Engineer: What surface of the target does the binder cover?

Analyst: A mostly helical face of the crossover junction endodeoxyribonuclease RusA from Thermincola ferriacetica, along with a neighbouring strand and loops. The structures and every effect on binding discussed here are computed, not measured.

Engineer: The target sequence is MLEKITLIIPGRPVPMVRMTRRGKYVKPRAQQYLDYLNAIAGYCYTVRPRPLLWDNISVDAAVYLPEGRRGDLDNYLKAFLDGLQRGGVFTDDKIVTEARVKIIPCPRGREKAEITIRKIG

The starting design, a 90-residue minibinder, is SKLSEEEFEKAKELFPEAVEKIFDIYAEAGDKDEDVKEELKKVFDEKFDDFKKVVKNKEILDKLEKLKKKADEEGGFVKVMDDFMKIVFQ

Predicted starting complex, target first:
């Protein structure tokens, strides 16, 4: 039977931050990214029943952002996958066999991420 | 040790507000190298107190108190946020 989880993460979505030689350099952006992963994981922890025991999944993400400056699309997907893994949706990333991300324009103050995870098979 | 179903549901209701407050703080700081640690600490302290009101399991409360003391002494809210989520929701 098909099973589905939808997470709605409030606030401006945060893309993965590349750690440089100064990756231990603690800037607000690095802290923000780690907190965003923790937020995604927290939402995952609230899903019941656990453990999920899924062995083949798809991830579909929508990134709601106002027009203007933003991060690269693939870095948002990486943040979502990292957050889901931290939250125990999967431990082996090979079970993620489909992934999709899109940018959806929105007014300022309406930013969010919608992350849908579906069991395949 | 785990939360009871009642404790879990009450804690779950508090979580979205905490997330929203944290990311409002980050949004106001923007792309600048601005230290938001004091603002984040206020949210953490407020939510910590809120969670204490709904958690009755003494073993979990003891873990949360130890984590709070560590965060107050070291100022590592990013690191302790992950541990907090695991204690409360796992």

How do they meet?

Analyst: The binder's first and fourth helices lie against the target's helical stretch from Pro28 to Thr46. The first also reaches the target's Pro10, Val14 and Arg48. Each mutant is compared with the template, the best design up to that point.

Engineer: What does changing the binder's Lys12 to Phe do?

Analyst: The mutant is predicted to bind far more weakly. Lys12, in the first helix, rests against the target's Thr46, whereas with Phe the binder cannot be placed reliably. A rigid ring may fit poorly where a flexible, charged chain lies.

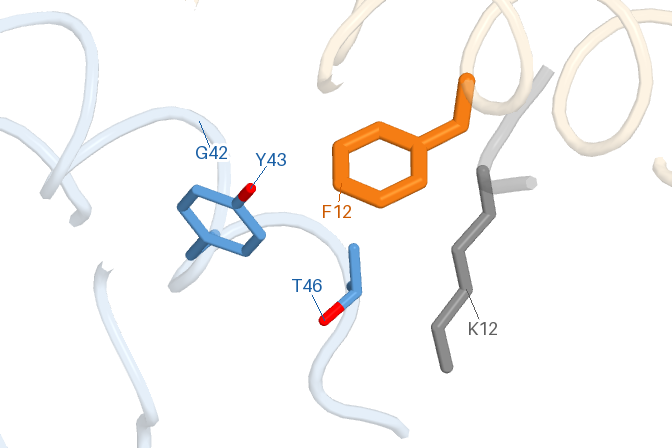
Lys12 to Phe near the target's Gly42, Tyr43 and Thr46, with the old side chain gray, the new one orange and target residues blue. Only one of the repeated predictions is pictured each time, with dashes for its possible hydrogen bonds; a bond that most other predictions lack is treated as absent in the text.

Engineer: And Lys32 to Ala, in a binder loop?

Analyst: It scores far below the template. Lys32 has no consistent contact with the target, yet the mutant's placement becomes uncertain. The contacts do not explain this.

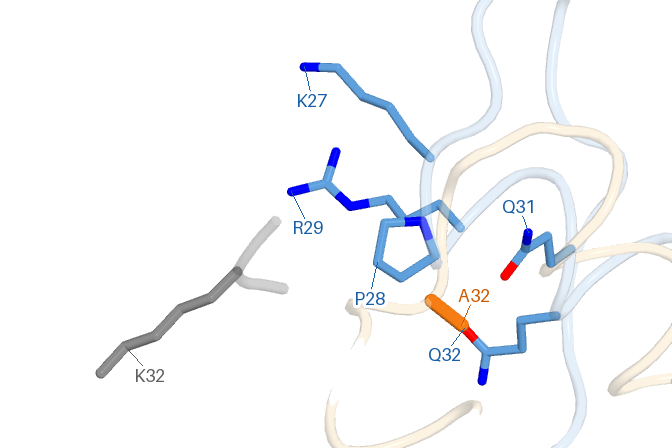
Lys32 to Ala, laid onto the earlier pose, near the target's Pro28, Arg29, Gln31 and Gln32.

Engineer: What about Phe15 to Tyr, in the first helix?

Analyst: The predicted effect is positive. Phe15 lies against the target's Ala39, Gly42 and Tyr43. Tyr keeps those contacts and adds a hydrogen bond to the backbone of Ala39. Small residues such as Ala and Gly leave a helix's backbone accessible, which probably lets the ring settle close and its hydroxyl find a partner. This mutant becomes the template.

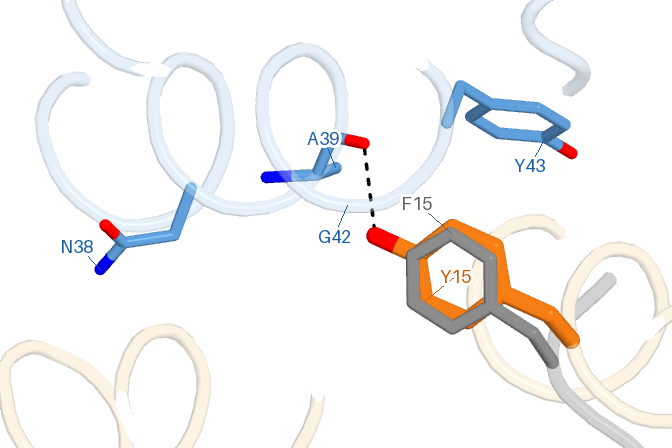
Phe15 to Tyr beside the target's Ala39, Gly42 and Tyr43.

Engineer: Further along that helix, how does Phe23 to Trp fare?

Analyst: It is a poorer predicted binder. Phe23 sits among the target's Val14, Gln32, Asp35 and Tyr36. Trp trades Gln32 for Gly11. The binder's Tyr15 gains a hydrogen bond to the target's Asn38 backbone, but its Pro16 leaves the target's Tyr43. The larger ring seems to fit only by disturbing the helix's seating.

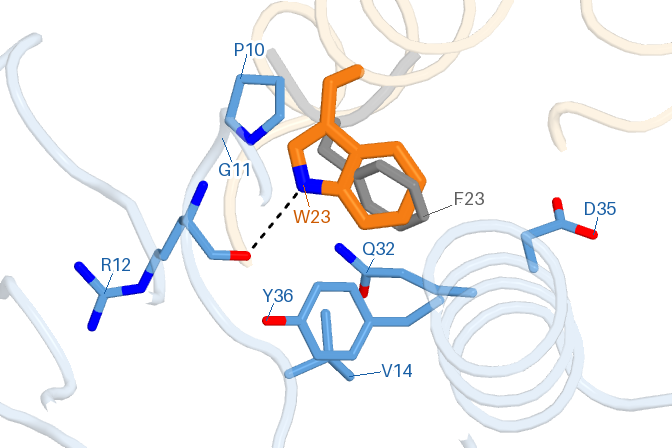
Phe23 to Trp among the target's Gly11, Val14, Gln32, Asp35 and Tyr36.

Engineer: And Phe23 to Lys?

Analyst: That is predicted to destabilize the complex severely, and no dependable binding arrangement emerges. Lys could in principle pair with the target's Asp35, but it lacks the flat, nonpolar face that probably suits Val14 and Tyr36.

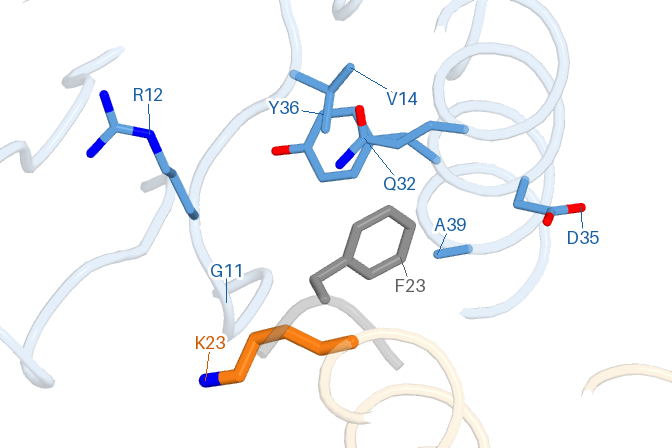
Phe23 to Lys near the target's Val14, Gln32, Asp35 and Tyr36.

Engineer: In the binder's fourth helix, what about Phe89 to Asn?

Analyst: The predicted effect is strongly negative. Phe89 presses against the target's Tyr45 and Thr46, and its backbone hydrogen-bonds to Arg48. Asn only grazes Tyr45 and Arg48. The binder shifts, and its Phe8, Tyr15 and Val19 lose the target's Thr46, Ala39 and Pro10, respectively. The ring apparently helps position both helices.

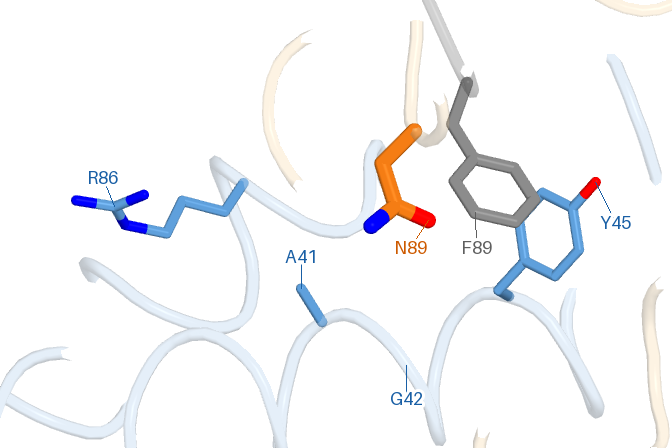
Phe89 to Asn, with the old binder laid onto the new pose, near the target's Ala41, Gly42 and Tyr45.

Engineer: What happens with Phe23 to Tyr?

Analyst: It is predicted to bind much more weakly. The ring gives up Phe's contacts and lies against the target's Gly11 and Arg12 instead. The binder's Tyr15 and Tyr26 gain hydrogen bonds to the target's backbone, while Phe89 loses its bond to Arg48. The hydroxyl probably has no comfortable place in the original site, which appears selective for both size and polarity.

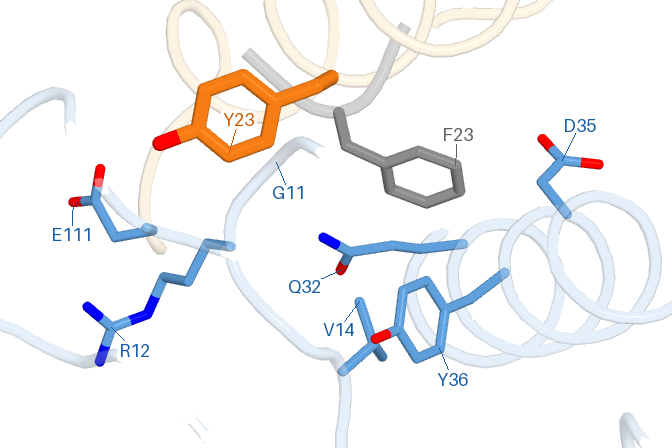
Phe23 to Tyr near the target's Gly11, Arg12, Val14, Asp35 and Tyr36.

Engineer: How about Leu40 to Gln, in the binder's second helix?

Analyst: This mutant scores below the template. Both side chains merely brush the target's Asp35, so the contacts offer no reason. Leu may support the binder's own fold better than polar Gln.

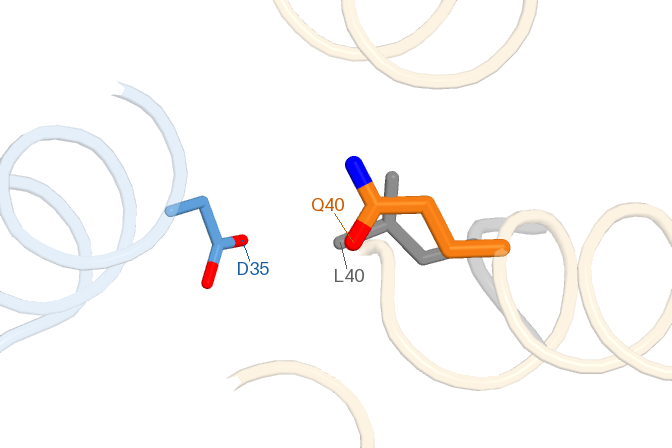
Leu40 to Gln near the target's Asp35.

Engineer: Back in the first helix, Tyr26 to Asn?

Analyst: It is a far poorer predicted binder. Tyr26 leans on the target's Gln32 and Asp35 and hydrogen-bonds to Asp35. With Asn, the binder's position is unresolved. Asn can also form hydrogen bonds, but presumably lacks the reach and broad surface needed here.

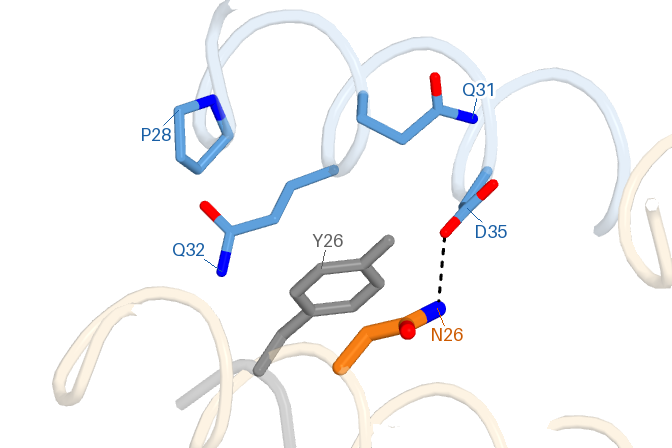
Tyr26 to Asn near the target's Gln31, Gln32 and Asp35.

Engineer: What does Met81 to Ile do in the fourth helix?

Analyst: The mutant is predicted to bind more weakly. In the current template Met81 makes no lasting contact with the target, and neither does Ile, but the binder's Val78 loses the target's Gln31. Ile branches close to the backbone and might disturb local packing.

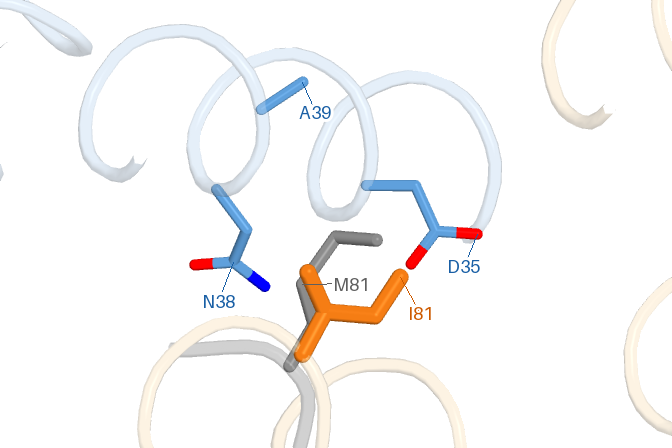
Met81 to Ile near the target's Asp35, Asn38 and Ala39.

Engineer: And Ser1 to Arg, at the binder's N-terminus?

Analyst: The predicted effect is negative. Ser1 lightly touches the target's Arg48, and Arg finds no regular partner. Repulsion between the positive charges is possible, though so faint a contact is thin evidence.

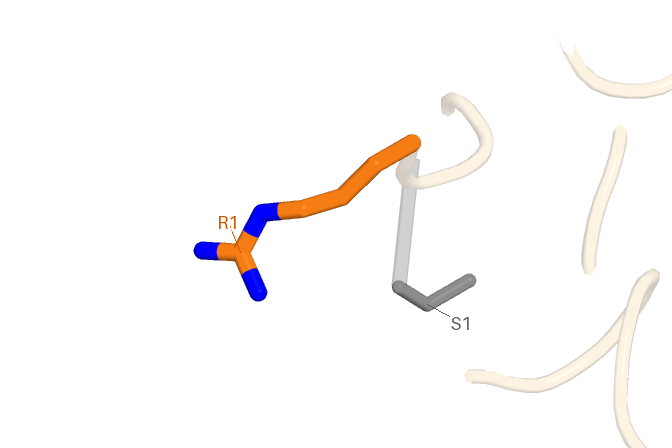
Ser1 to Arg, with the old binder laid onto the new pose and no target residue close enough to draw.

Engineer: What about Phe8 to Asp, in the first helix?

Analyst: It scores well below the template, a large drop. Phe8 rests on the target's Thr46 and Arg48, while Asp forms a salt bridge with Arg48 and loses Thr46. The charge pair apparently cannot replace a large nonpolar side chain, and Asp also tends to weaken helices.

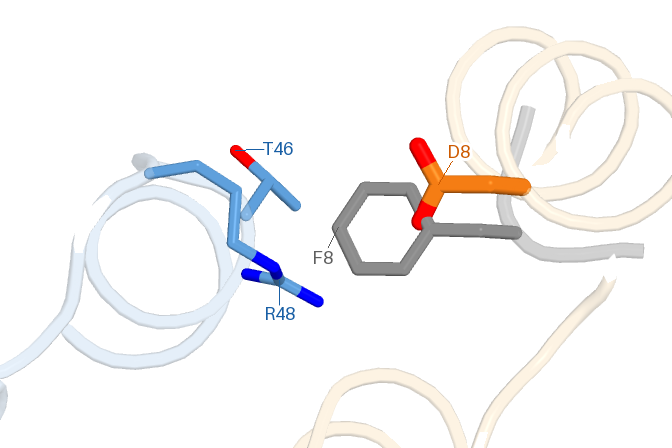
Phe8 to Asp beside the target's Thr46 and Arg48.

Engineer: And Lys79 to Gln, in the fourth helix?

Analyst: Predicted binding is essentially unchanged, so the template stays. Lys79 skims the target's Asn38, and Gln skims Asp35 and Asn38. The binder's Val78 loses contacts with the target's Gln31, Leu34 and Asn38, suggesting that this edge has some play.

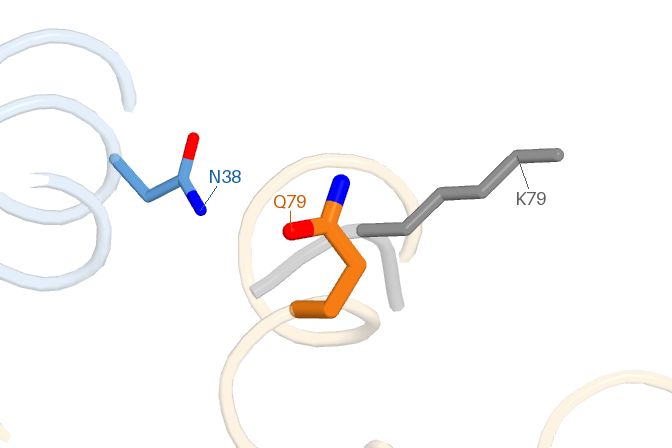
Lys79 to Gln beside the target's Asn38.

Engineer: How does Lys12 to Asn compare?

Analyst: It is predicted to destabilize the complex greatly. Asn hardly reaches the target's Thr46, where Lys rests, and the binder's Phe8 loses the target's Arg48. Taken with the Phe mutant, this suggests that position 12 needs a long, flexible chain, perhaps with its charge too.

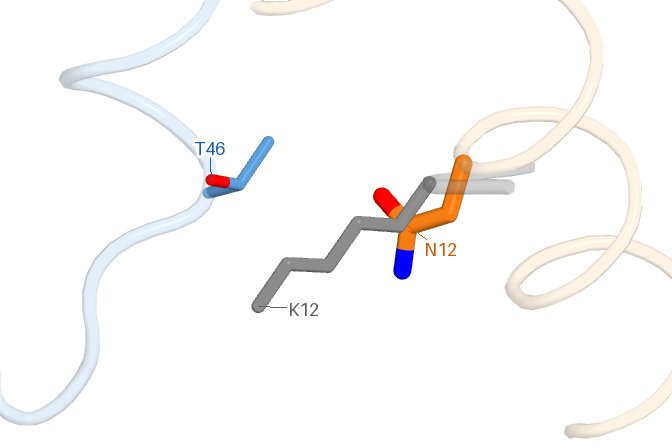
Lys12 to Asn beside the target's Thr46.

Engineer: What about Asp82 to Ala, in the fourth helix?

Analyst: The mutant is predicted to bind more tightly. Asp82 contacts the target's Asn38 and Tyr45, hydrogen-bonding to the latter, while Ala makes only glancing contact with Asn38, Gly42 and Tyr45. The binder's Lys79 now settles on Asn38, though its Phe8 loses Thr46 and Arg48 and its Val78 loses Gln31. These contacts do not readily explain the gain. Ala favors helices and may avoid the cost of partly burying a charge. This mutant is the new template.

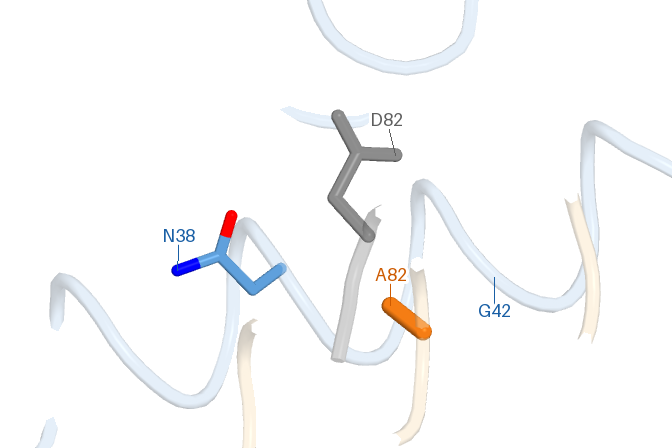
Asp82 to Ala, with the old binder laid onto the new pose, near the target's Asn38 and Gly42.

Engineer: And Pro16 to His, in the first helix?

Analyst: It scores above the template and is carried forward. Pro16 lies against the target's Tyr43. His hydrogen-bonds to that residue and also reaches Pro10 on the strand. Elsewhere the binder's Glu5 gains a salt bridge with the target's Arg48, Val78 meets Ala39 and Phe89 meets Tyr45. Meanwhile Phe23 loses Val14 and Ala39, and Phe89 loses its backbone bond to Arg48. A polar ring plausibly suits the space between Pro10 and Tyr43, and removing proline may also relax the helix.

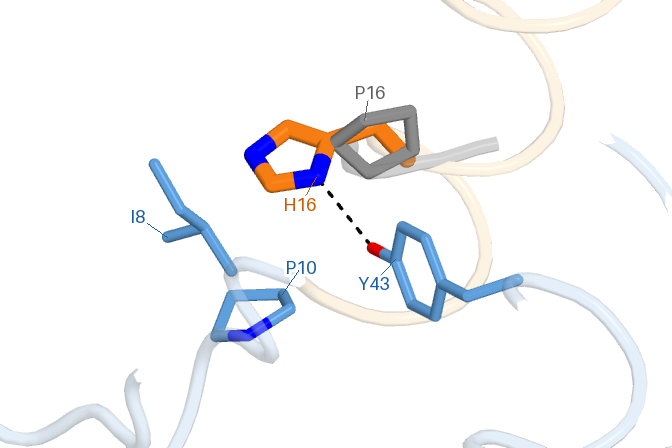
Pro16 to His beside the target's Ile8, Pro10 and Tyr43.

Engineer: Which design comes out best overall?

Analyst: The one combining Phe15 to Tyr, Asp82 to Ala and Pro16 to His. It is predicted to bind far more tightly than the start, with a confidently modelled interface. Its sequence is SKLSEEEFEKAKELYHEAVEKIFDIYAEAGDKDEDVKEELKKVFDEKFDDFKKVVKNKEILDKLEKLKKKADEEGGFVKVMADFMKIVFQ

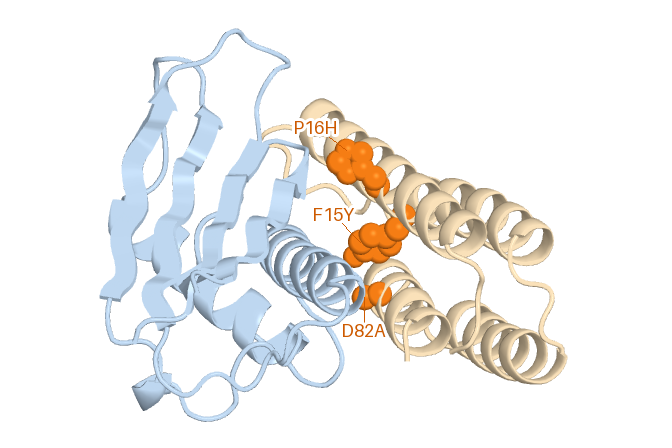
The final complex, with the target pale blue, the binder pale orange and side chains that differ from the start as orange spheres.

Engineer: So what does this target want from a binder?

Analyst: The predictions favor a row of fitted rings on the binder's first helix: Tyr15 bonding to the target's Ala39 backbone, His16 bridging Pro10 and Tyr43, Phe23 against Asp35 and Tyr36, and Tyr26 bonding to Asp35. They also favor long, flexible Lys12 at the target's Thr46 and, on the fourth helix, Phe89 against Tyr45 and Thr46, with small, uncharged Ala at 82. Binder residues Val19, Val78 and Met85 add nonpolar contact in the model, though no mutant tests them.

The predictions disfavor a larger or more polar residue at binder position 23, Phe or Asn at 12, and short polar replacements for the rings at 8, 26 and 89, even when a salt bridge results. They also favor keeping the binder's Ser1, Lys32, Leu40 and Met81, despite how little these touch the target.